# Reading the interface of a minibinder for a helix-turn-helix domain

Target, a helix-turn-helix domain-containing protein from Viridibacillus: MKSIANRLRILRENAELSLDVLARDINYPDIQIKAWETDQILPQIEAIKLLAIYFDVAVDWILTGEQI

Starting design, a 93-residue minibinder: GVKLELFRYTDGKAIVEEIEIAADDLKAIGEKAKAALKESDDPDMAVFDAEVNGETVSFFVFPDKRSNELHVAQIKDKDEDGEKSLLIKFDLN

Structure prediction before any mutation:
């Protein structure tokens, strides 16, 4: 499954957010977000749901990469 | 043993499994996590290995200053078994 990590990185970069700003806004440590984006660890479903709301995308898109 | 939740994602679904870890293994993980951070060149993270039910597992550890916890997360396995995530939180103090 390639790659929740890549889609999270794309979302943040397209919104032009730094890791520390996103970390503050979603209340997760920046090192944890970095580890998600570099495919070191998996985000929990609660984090994925929050990111979906934050970036206004579907949870399923973050999980699978499928559009619409 | 201590019961913990293991997460993975399959076909766009979150699957939660219960895993039981020996109390001695959990204690060793916490001690190794603290030692790894103290020895790390990076004050915000370290990696270390620990035994879980007779198997060596790699972990990523970082402090969460907002909750005063040490977060210990299983590094993703690159093998055919799929992606798994065990997350353990230790209170500091």
């Amino acid at each position: 499954m390639k790659s929740i990590a890549n889609r999270l990185r794309i979302l943040r970069e397209n919104a032009e957010l730094s890791l520390d700003v996103l970390a503050r806004d979603i209340n997760y440590p920046d090192i944890q977000i970095k580890a998600w984006e570099t495919d070191q660890i998996l985000p929990q479903i609660e984090a994925i749901k929050l990111l979906a709301i934050y970036f206004d995308v579907a949870v399923d898109w973050i999980l699978t990469g499928e559009q619409i | 043993g201590v019961k913990l939740e293991l997460f993975r994602y399959t076909d766009g679904k979150a699957i939660v499994e219960e895993i039981e870890i020996a109390a001695d293994d959990l204690k060793a993980i916490g001690e190794k996590a603290k030692a790894a951070l103290k020895e790390s060149d990076d004050p915000d993270m370290a990696v270390f290995d620990a035994e879980v039910n007779g198997e060596t597992v790699s972990f990523f550890v970082f402090p969460d200053k907002r909750s005063n916890e040490l977060h210990v997360a299983q590094i993703k396995d690159k093998d055919e078994d799929g992606e798994k995530s065990l997350l353990i939180k230790f209170d500091l103090n």

The site on the target includes a loop running from Asp39 to Gln44, another around Pro29, and the helical residues Ile4, Ile31, Gln32, Ala35, Ile45, Ile48 and Leu63. The binder faces it mainly with its strands. Its Tyr9 lies against the target's Ile4, Leu42, Ile48 and Leu63, its Phe60 and Phe62 cover the target's Ile31, and its Lys76 rests along the Asp39 loop.

All structures and outcomes here are model predictions, and experiments might disagree. Mutations are always in the binder, and each variant is compared with the template, the best design up to that point.

## 1. Positions 11 and 66

Carrying tyrosine in place of Asp11 and asparagine in place of Arg66, the binder is predicted to attach far less firmly. It has no reliable pose, so the template stays. Asp11 makes no steady contact, while Arg66 hydrogen-bonds to target Asn27. Shorter asparagine may not reach, though either mutation could be responsible.

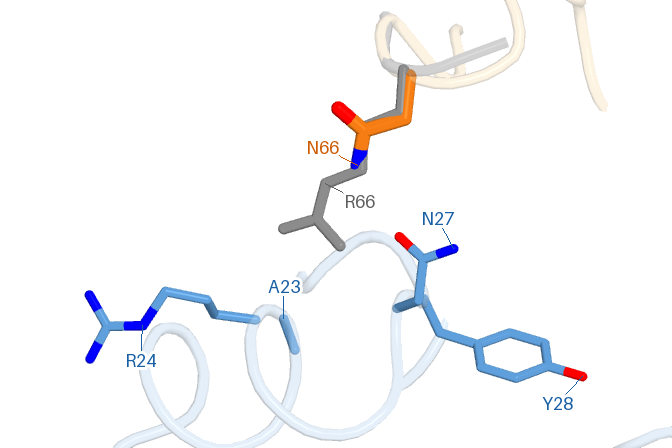
Asparagine in place of Arg66, laid onto the template's pose near target Asn27 and Tyr28, with the old side chain gray, the new one orange and target residues blue. The close-ups each come from a single predicted structure, whose polar contacts are dashed; a bond that most other predictions lack is treated as absent in the text.

## 2. Positions 45, 66 and 76

Isoleucine in place of Met45, tryptophan in place of Arg66 and phenylalanine in place of Lys76 render the binder much less sticky in the model. Its placement is uncertain, and the mutations are dropped. They disturb Met45's contact with target Ile31, Arg66's hydrogen bond and Lys76's salt bridge to target Asp39, so blame cannot be assigned.

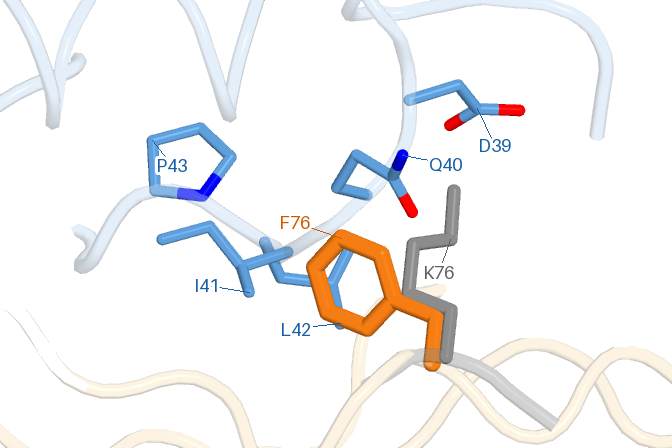
Phenylalanine in place of Lys76, laid onto the template's pose beside target Asp39 to Pro43.

## 3. Positions 7 and 60

It seems that serine in place of Phe7 and leucine in place of Phe60 are highly favorable to predicted binding. Phe7 only grazes target Leu42, whereas Ser7 hydrogen-bonds to target Gln44 and the Ile45 backbone. Leu60 leaves target Ile31 and Ala35, keeps Ile41 and adds Gln40. Smaller side chains may let the sheet settle against the loop. Both mutations enter the template.

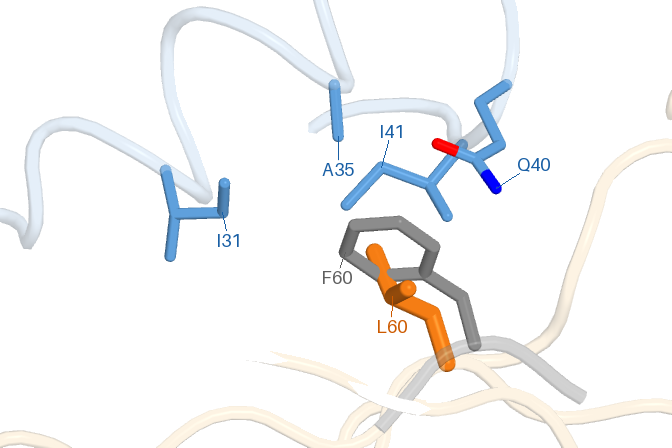
Leucine in place of Phe60, with target Ile31, Ala35, Gln40 and Ile41.

## 4. Positions 13 and 85

With arginine in place of Lys13 and lysine in place of Ser85, predicted engagement wanes. Position 13 stays marginal. Lys85 still touches target Leu42 but lacks serine's hydrogen bonds to the loop, and Ser7 loses its bonds too. A long side chain may crowd this spot, and the template stands.

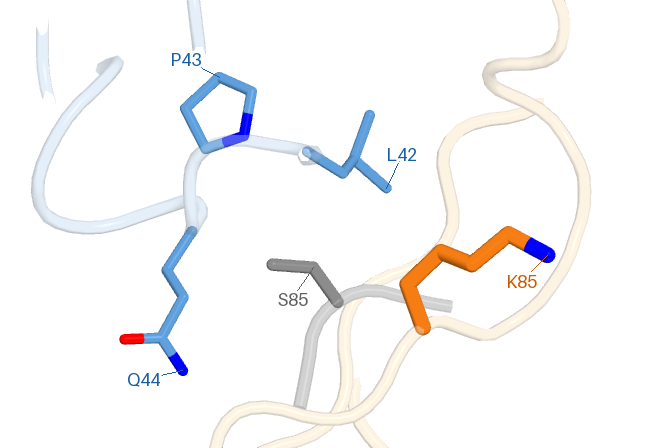
Lysine in place of Ser85, beside target Leu42, Pro43 and Gln44.

## 5. Positions 62 and 83

Carrying leucine in place of both Phe62 and Glu83, the binder should attach about as firmly, according to the model. Leu62 gives up target Pro29 but still covers Ile31 and Gln32, suggesting that a ring is optional. Either residue at 83 merely brushes target Leu42. Neither mutation is kept.

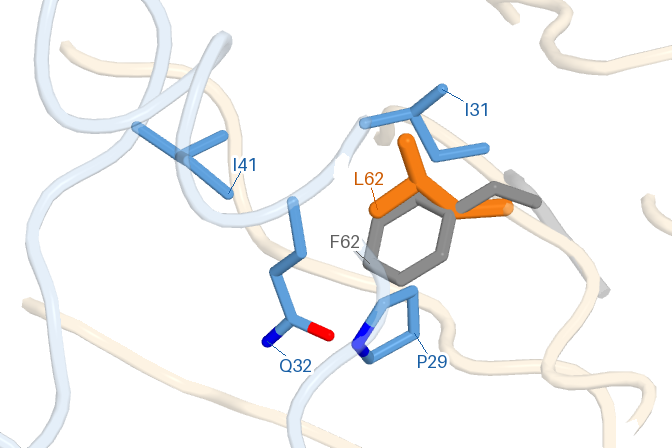
Leucine in place of Phe62, near target Pro29, Ile31 and Gln32.

## 6. Positions 76 and 86

Glutamate in place of Lys76 and asparagine in place of Leu86 make the binder far less sticky in the prediction. No dependable pose emerges, and the template holds. Glutamate brings negative charge toward target Asp39, but losing Leu86, which hardly meets the target, could instead unsettle the binder's own strand.

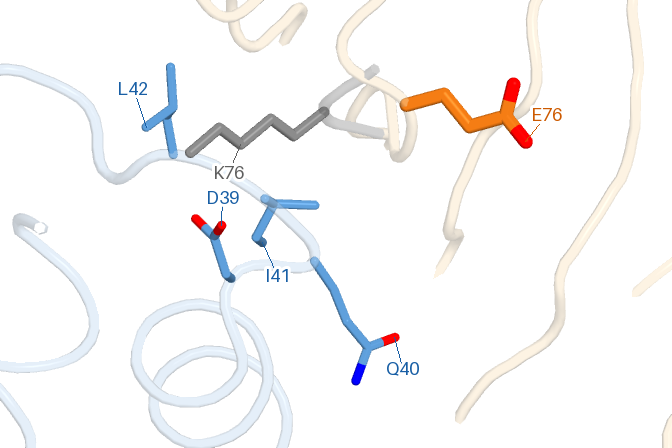
Glutamate in place of Lys76, with target Asp39 to Leu42.

## 7. Positions 5 and 14

Proline in place of Glu5 and asparagine in place of Ala14 appear unfavorable to modelled binding. The contacts do not explain this, since none is lost. Proline may strain the first strand, or polar Asn14 may sit poorly against target Ile45. Both are discarded.

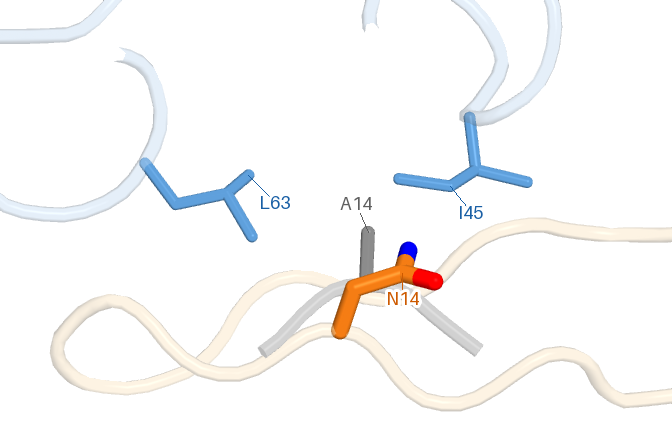
Asparagine in place of Ala14, near target Ile45 and Leu63.

## 8. Positions 14, 71 and 73

With leucine in place of Ala14, tryptophan in place of His71 and asparagine in place of Ala73, predicted engagement intensifies. Leu14 extends beyond target Ile45 to Ile48 and Leu63, a hydrophobic patch. Trp71 spreads from target Pro29 onto Tyr28 and Gln32. Asn73 keeps target Ile41 and adds a hydrogen bond to Gln32. Any of these could contribute, and all join the template.

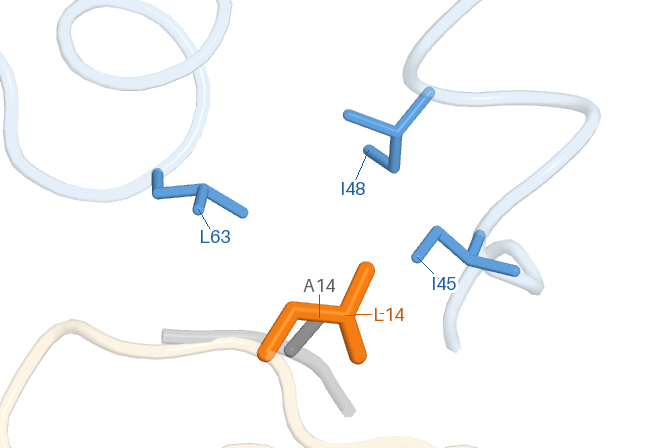
Leucine in place of Ala14, with target Ile45, Ile48 and Leu63.

## 9. Positions 76 and 85

Carrying arginine in place of Lys76 and lysine in place of Ser85, the binder is expected to hold far less firmly. The model cannot place it with confidence, and the template stays. Arginine preserves the charge facing target Asp39, and Lys85 also features in variant 4, so crowding at 85 is a plausible, unproven cause.

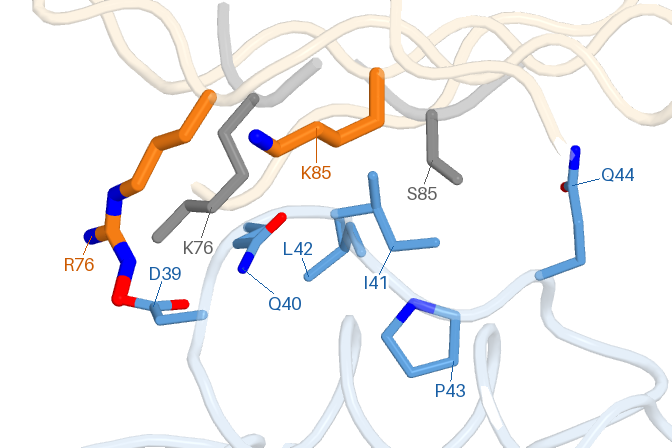
Arginine in place of Lys76 and lysine in place of Ser85, along target Asp39 to Gln44.

## 10. Positions 7 and 83

Proline in place of Ser7 and leucine in place of Glu83 leave the binder much less sticky in the model. Proline has no hydroxyl and loses the bond to the target's Ile45 backbone, while binder Tyr9 loses target Leu42 and Pro43. Leu83 loosens its contact with target Leu42, but it is tolerated in variant 5, which points toward proline. Neither is retained.

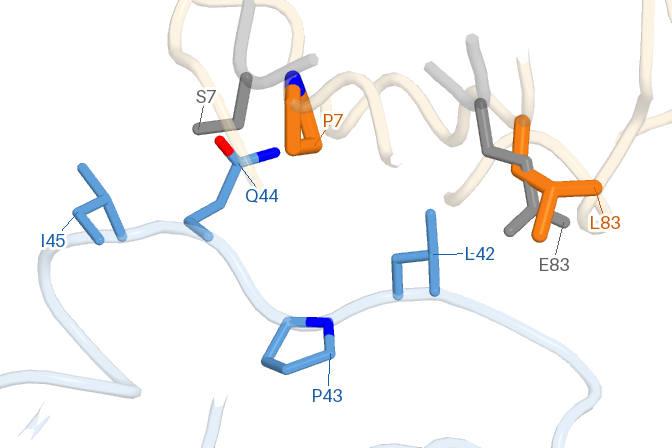
Proline in place of Ser7 and leucine in place of Glu83, beside target Leu42 to Ile45.

## 11. Positions 7, 73 and 78

Glutamate in place of Ser7, glycine in place of Asn73 and glutamate in place of Lys78 seem strongly unfavorable to computed binding. Glu7 leans on target Leu42 and Gln44 without bonding to the Ile45 backbone, and binder Tyr9 again loses target Pro43. Gly73 forfeits the bond to target Gln32, while position 78 makes no steady contact. The lost hydrogen bonds may account for the decline, and the template stands.

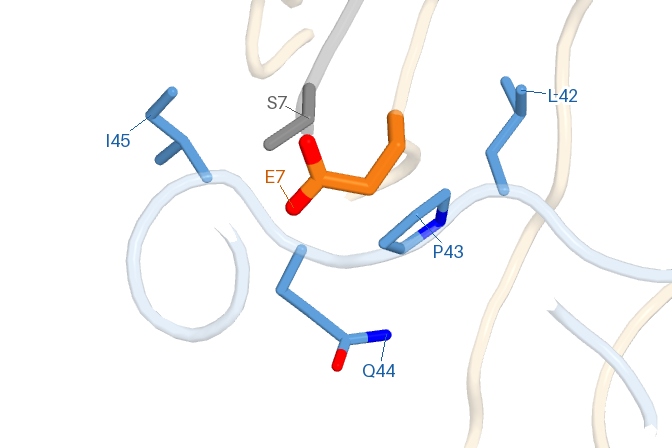
Glutamate in place of Ser7, near target Leu42 to Ile45.

## 12. Positions 76 and 83

With aspartate in place of Lys76 and tyrosine in place of Glu83, predicted engagement persists about unchanged. Asp76 trades the salt bridge for a like charge near target Asp39 but keeps the backbone bond to Gln40. Tyr83 reaches target Ile4, Leu42 and Pro43, taking over contacts that binder Tyr9 loses. Gains may offset losses, so positive charge at 76 looks dispensable in this setting. The template remains.

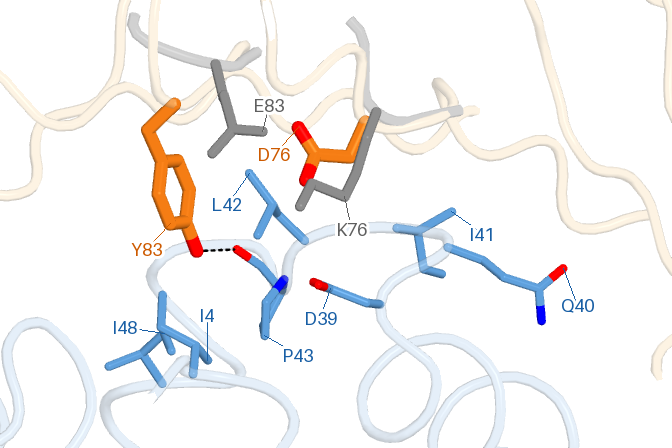
Aspartate in place of Lys76 and tyrosine in place of Glu83, with target Ile4, Asp39, Leu42 and Pro43.

## 13. Positions 58 and 62

Carrying proline in place of Ser58 and leucine in place of Phe62, the binder is predicted to attach with similar firmness. Position 58 stays off the target, and Leu62 matches phenylalanine's coverage of target Pro29, Ile31 and Gln32. Neither mutation goes forward.

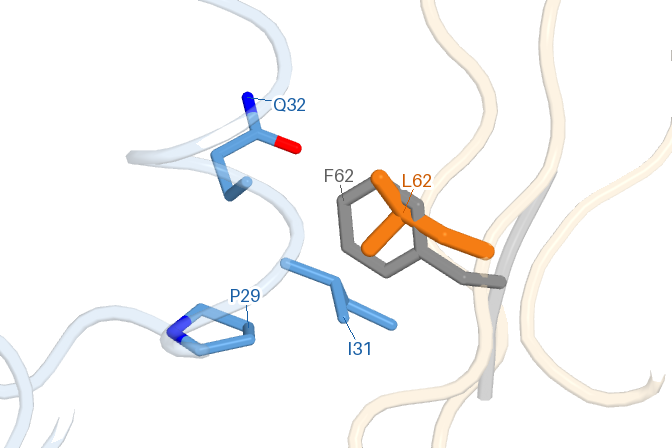
Leucine in place of Phe62, against target Pro29, Ile31 and Gln32.

## 14. Positions 62, 74 and 76

Tyrosine in place of Phe62, leucine in place of Gln74 and isoleucine in place of Lys76 render the modelled binder less sticky. Tyr62 gains a hydrogen bond to target Gln32 as binder Asn73 loses its own, perhaps through competition. Position 74 stays peripheral. Ile76 still lines the target loop but cannot form a salt bridge, a loss that may go uncompensated here. All are dropped.

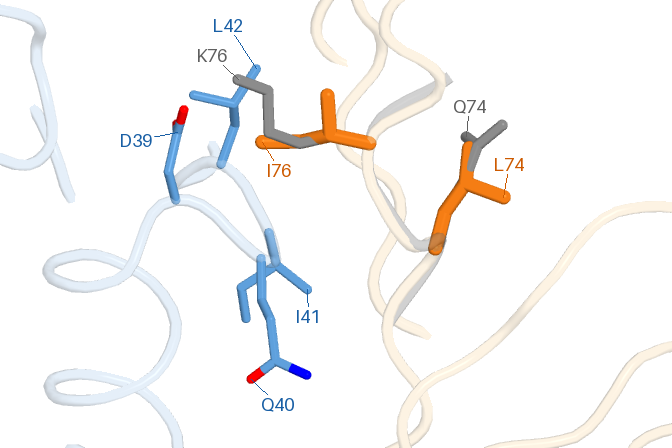
Isoleucine in place of Lys76 and leucine in place of Gln74, beside target Asp39 to Leu42.

## 15. Positions 25 and 63

Glutamate in place of Asp25 and leucine in place of Pro63 appear favorable to predicted binding. Contacts offer no explanation: neither position steadily touches the target, and binder Met45 and Arg66 even lose interactions. The binder's own fold may benefit, since glutamate suits a helix and leucine a strand better than the residues they replace. Both enter the template.

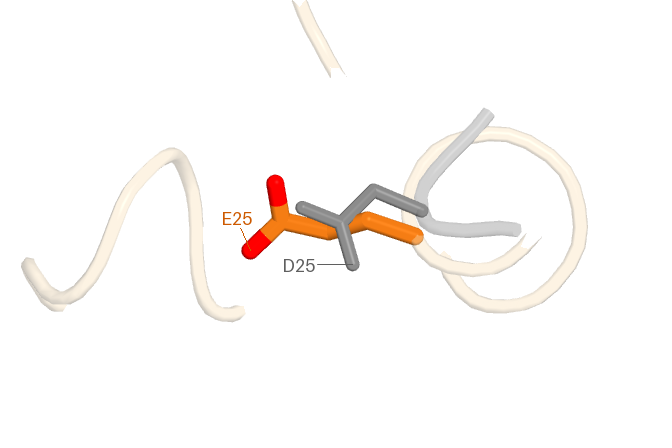
Glutamate in place of Asp25, with no target residue close enough to draw.

## 16. Positions 45 and 87

With glutamine in place of both Met45 and Leu87, computed engagement holds roughly steady. Binder Gln45 only skims target Ile31. Gln87 keeps target Gln44 and adds a hydrogen bond to Gln32, while binder Lys76 slips from target Gln40 and Ile41. An added bond evidently need not bring a net gain, and the template stays.

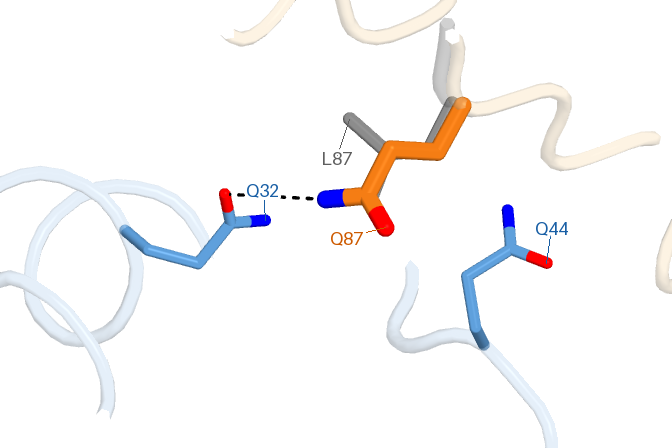
Glutamine in place of Leu87, with target Gln32 and Gln44.

## 17. Positions 14, 15 and 84

Carrying alanine in place of Leu14, threonine in place of Ile15 and glutamate in place of Lys84, the binder is expected to attach about as firmly. Ala14 loses target Ile48 but keeps Ile45 and Leu63. Thr15 just brushes target Ile45, and position 84 stays clear. Leucine's extra reach seems inessential, though the template retains it.

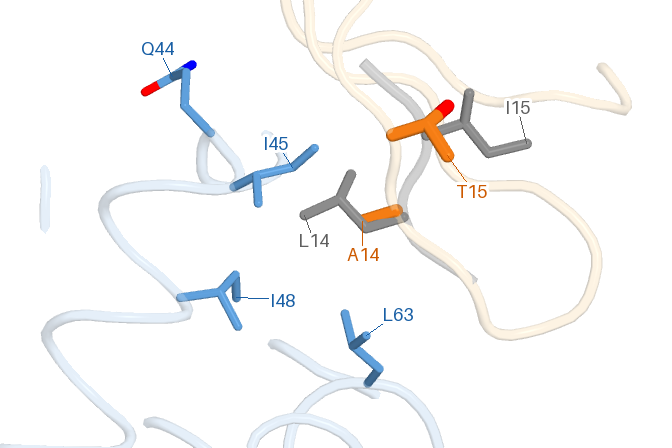
Alanine in place of Leu14 and threonine in place of Ile15, near target Ile45, Ile48 and Leu63.

## 18. Positions 62 and 85

Leucine in place of Phe62 and alanine in place of Ser85 make the binder scarcely more or less sticky in the model. Leu62 again covers target Ile31 and Gln32. Ala85 lacks the hydroxyl but still touches target Leu42 and bonds to Gln44 through its own backbone. Given the lysine variants, small size seems to matter most at 85. The template is unchanged.

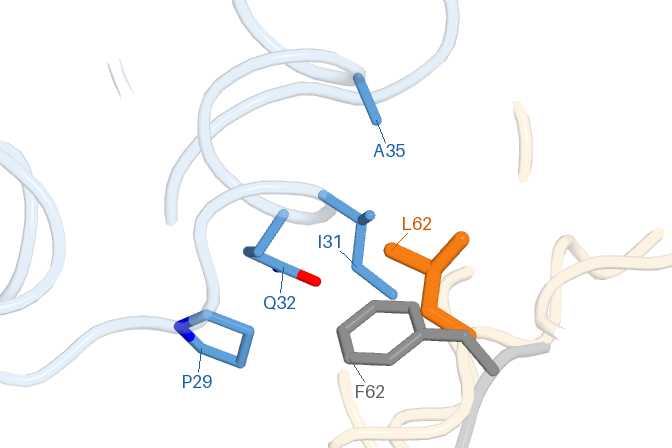
Leucine in place of Phe62, near target Pro29, Ile31, Gln32 and Ala35.

## 19. Positions 14, 85 and 87

Alanine in place of both Leu14 and Ser85, with glutamine in place of Leu87, seems largely inconsequential for predicted binding. Ala14 retains only target Ile45, Ala85 stays against target Leu42, and Gln87 again bonds to target Gln32. Mutations tolerated in other combinations are tolerated together, and none is adopted.

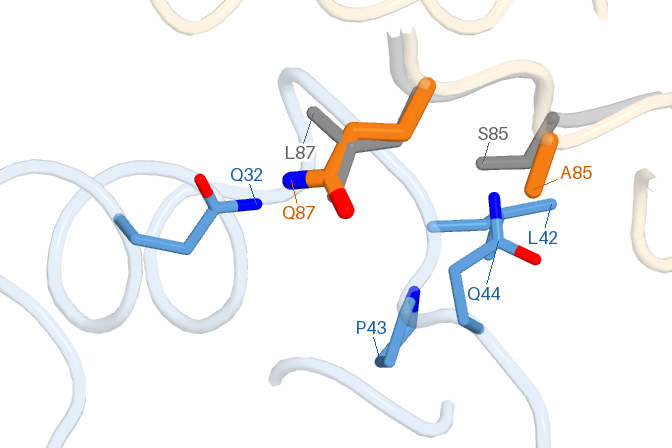
Alanine in place of Ser85 and glutamine in place of Leu87, with target Gln32 and Leu42 to Gln44.

## What this target wants

The best design is variant 15, which also carries the mutations of variants 3 and 8: GVKLELSRYTDGKLIVEEIEIAADELKAIGEKAKAALKESDDPDMAVFDAEVNGETVSFLVFLDKRSNELWVNQIKDKDEDGEKSLLIKFDLN

Its interface is confidently modelled, and it is predicted to bind far better than the starting design.

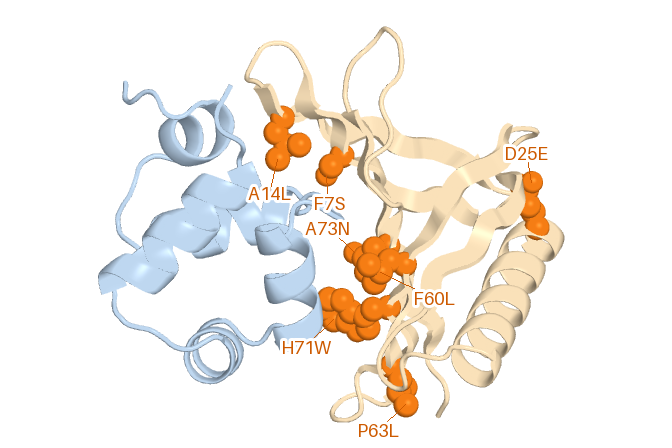
The final complex, with the target pale blue, the binder pale orange and side chains that differ from the start as orange spheres.

The predictions favor a close fit along the target's Asp39 to Ile45 stretch. On the binder, that means serine at 7 to bond with the target backbone, serine or alanine at 85, and leucine at 60, which arrives together with Ser7. Lys76, paired with target Asp39, is the safest choice, although aspartate is tolerated alongside Tyr83.

The favored designs also cover the flanking patches. Binder Tyr9, never mutated, lies against target Ile4, Leu42, Pro43 and Leu63, and leucine or alanine at 14 meets target Ile45. Phenylalanine or leucine at 62 covers target Ile31, while binder Trp71 rests on target Tyr28 and Pro29, and Asn73 bonds to target Gln32. Away from the interface, the Glu25 and Leu63 pair may support the binder's fold.

The predictions discourage proline or glutamate at 7, lysine at 85, asparagine at 14 and most replacements of Lys76, and both variants replacing Arg66 fare badly. Every variant combines mutations, so these preferences remain inferences.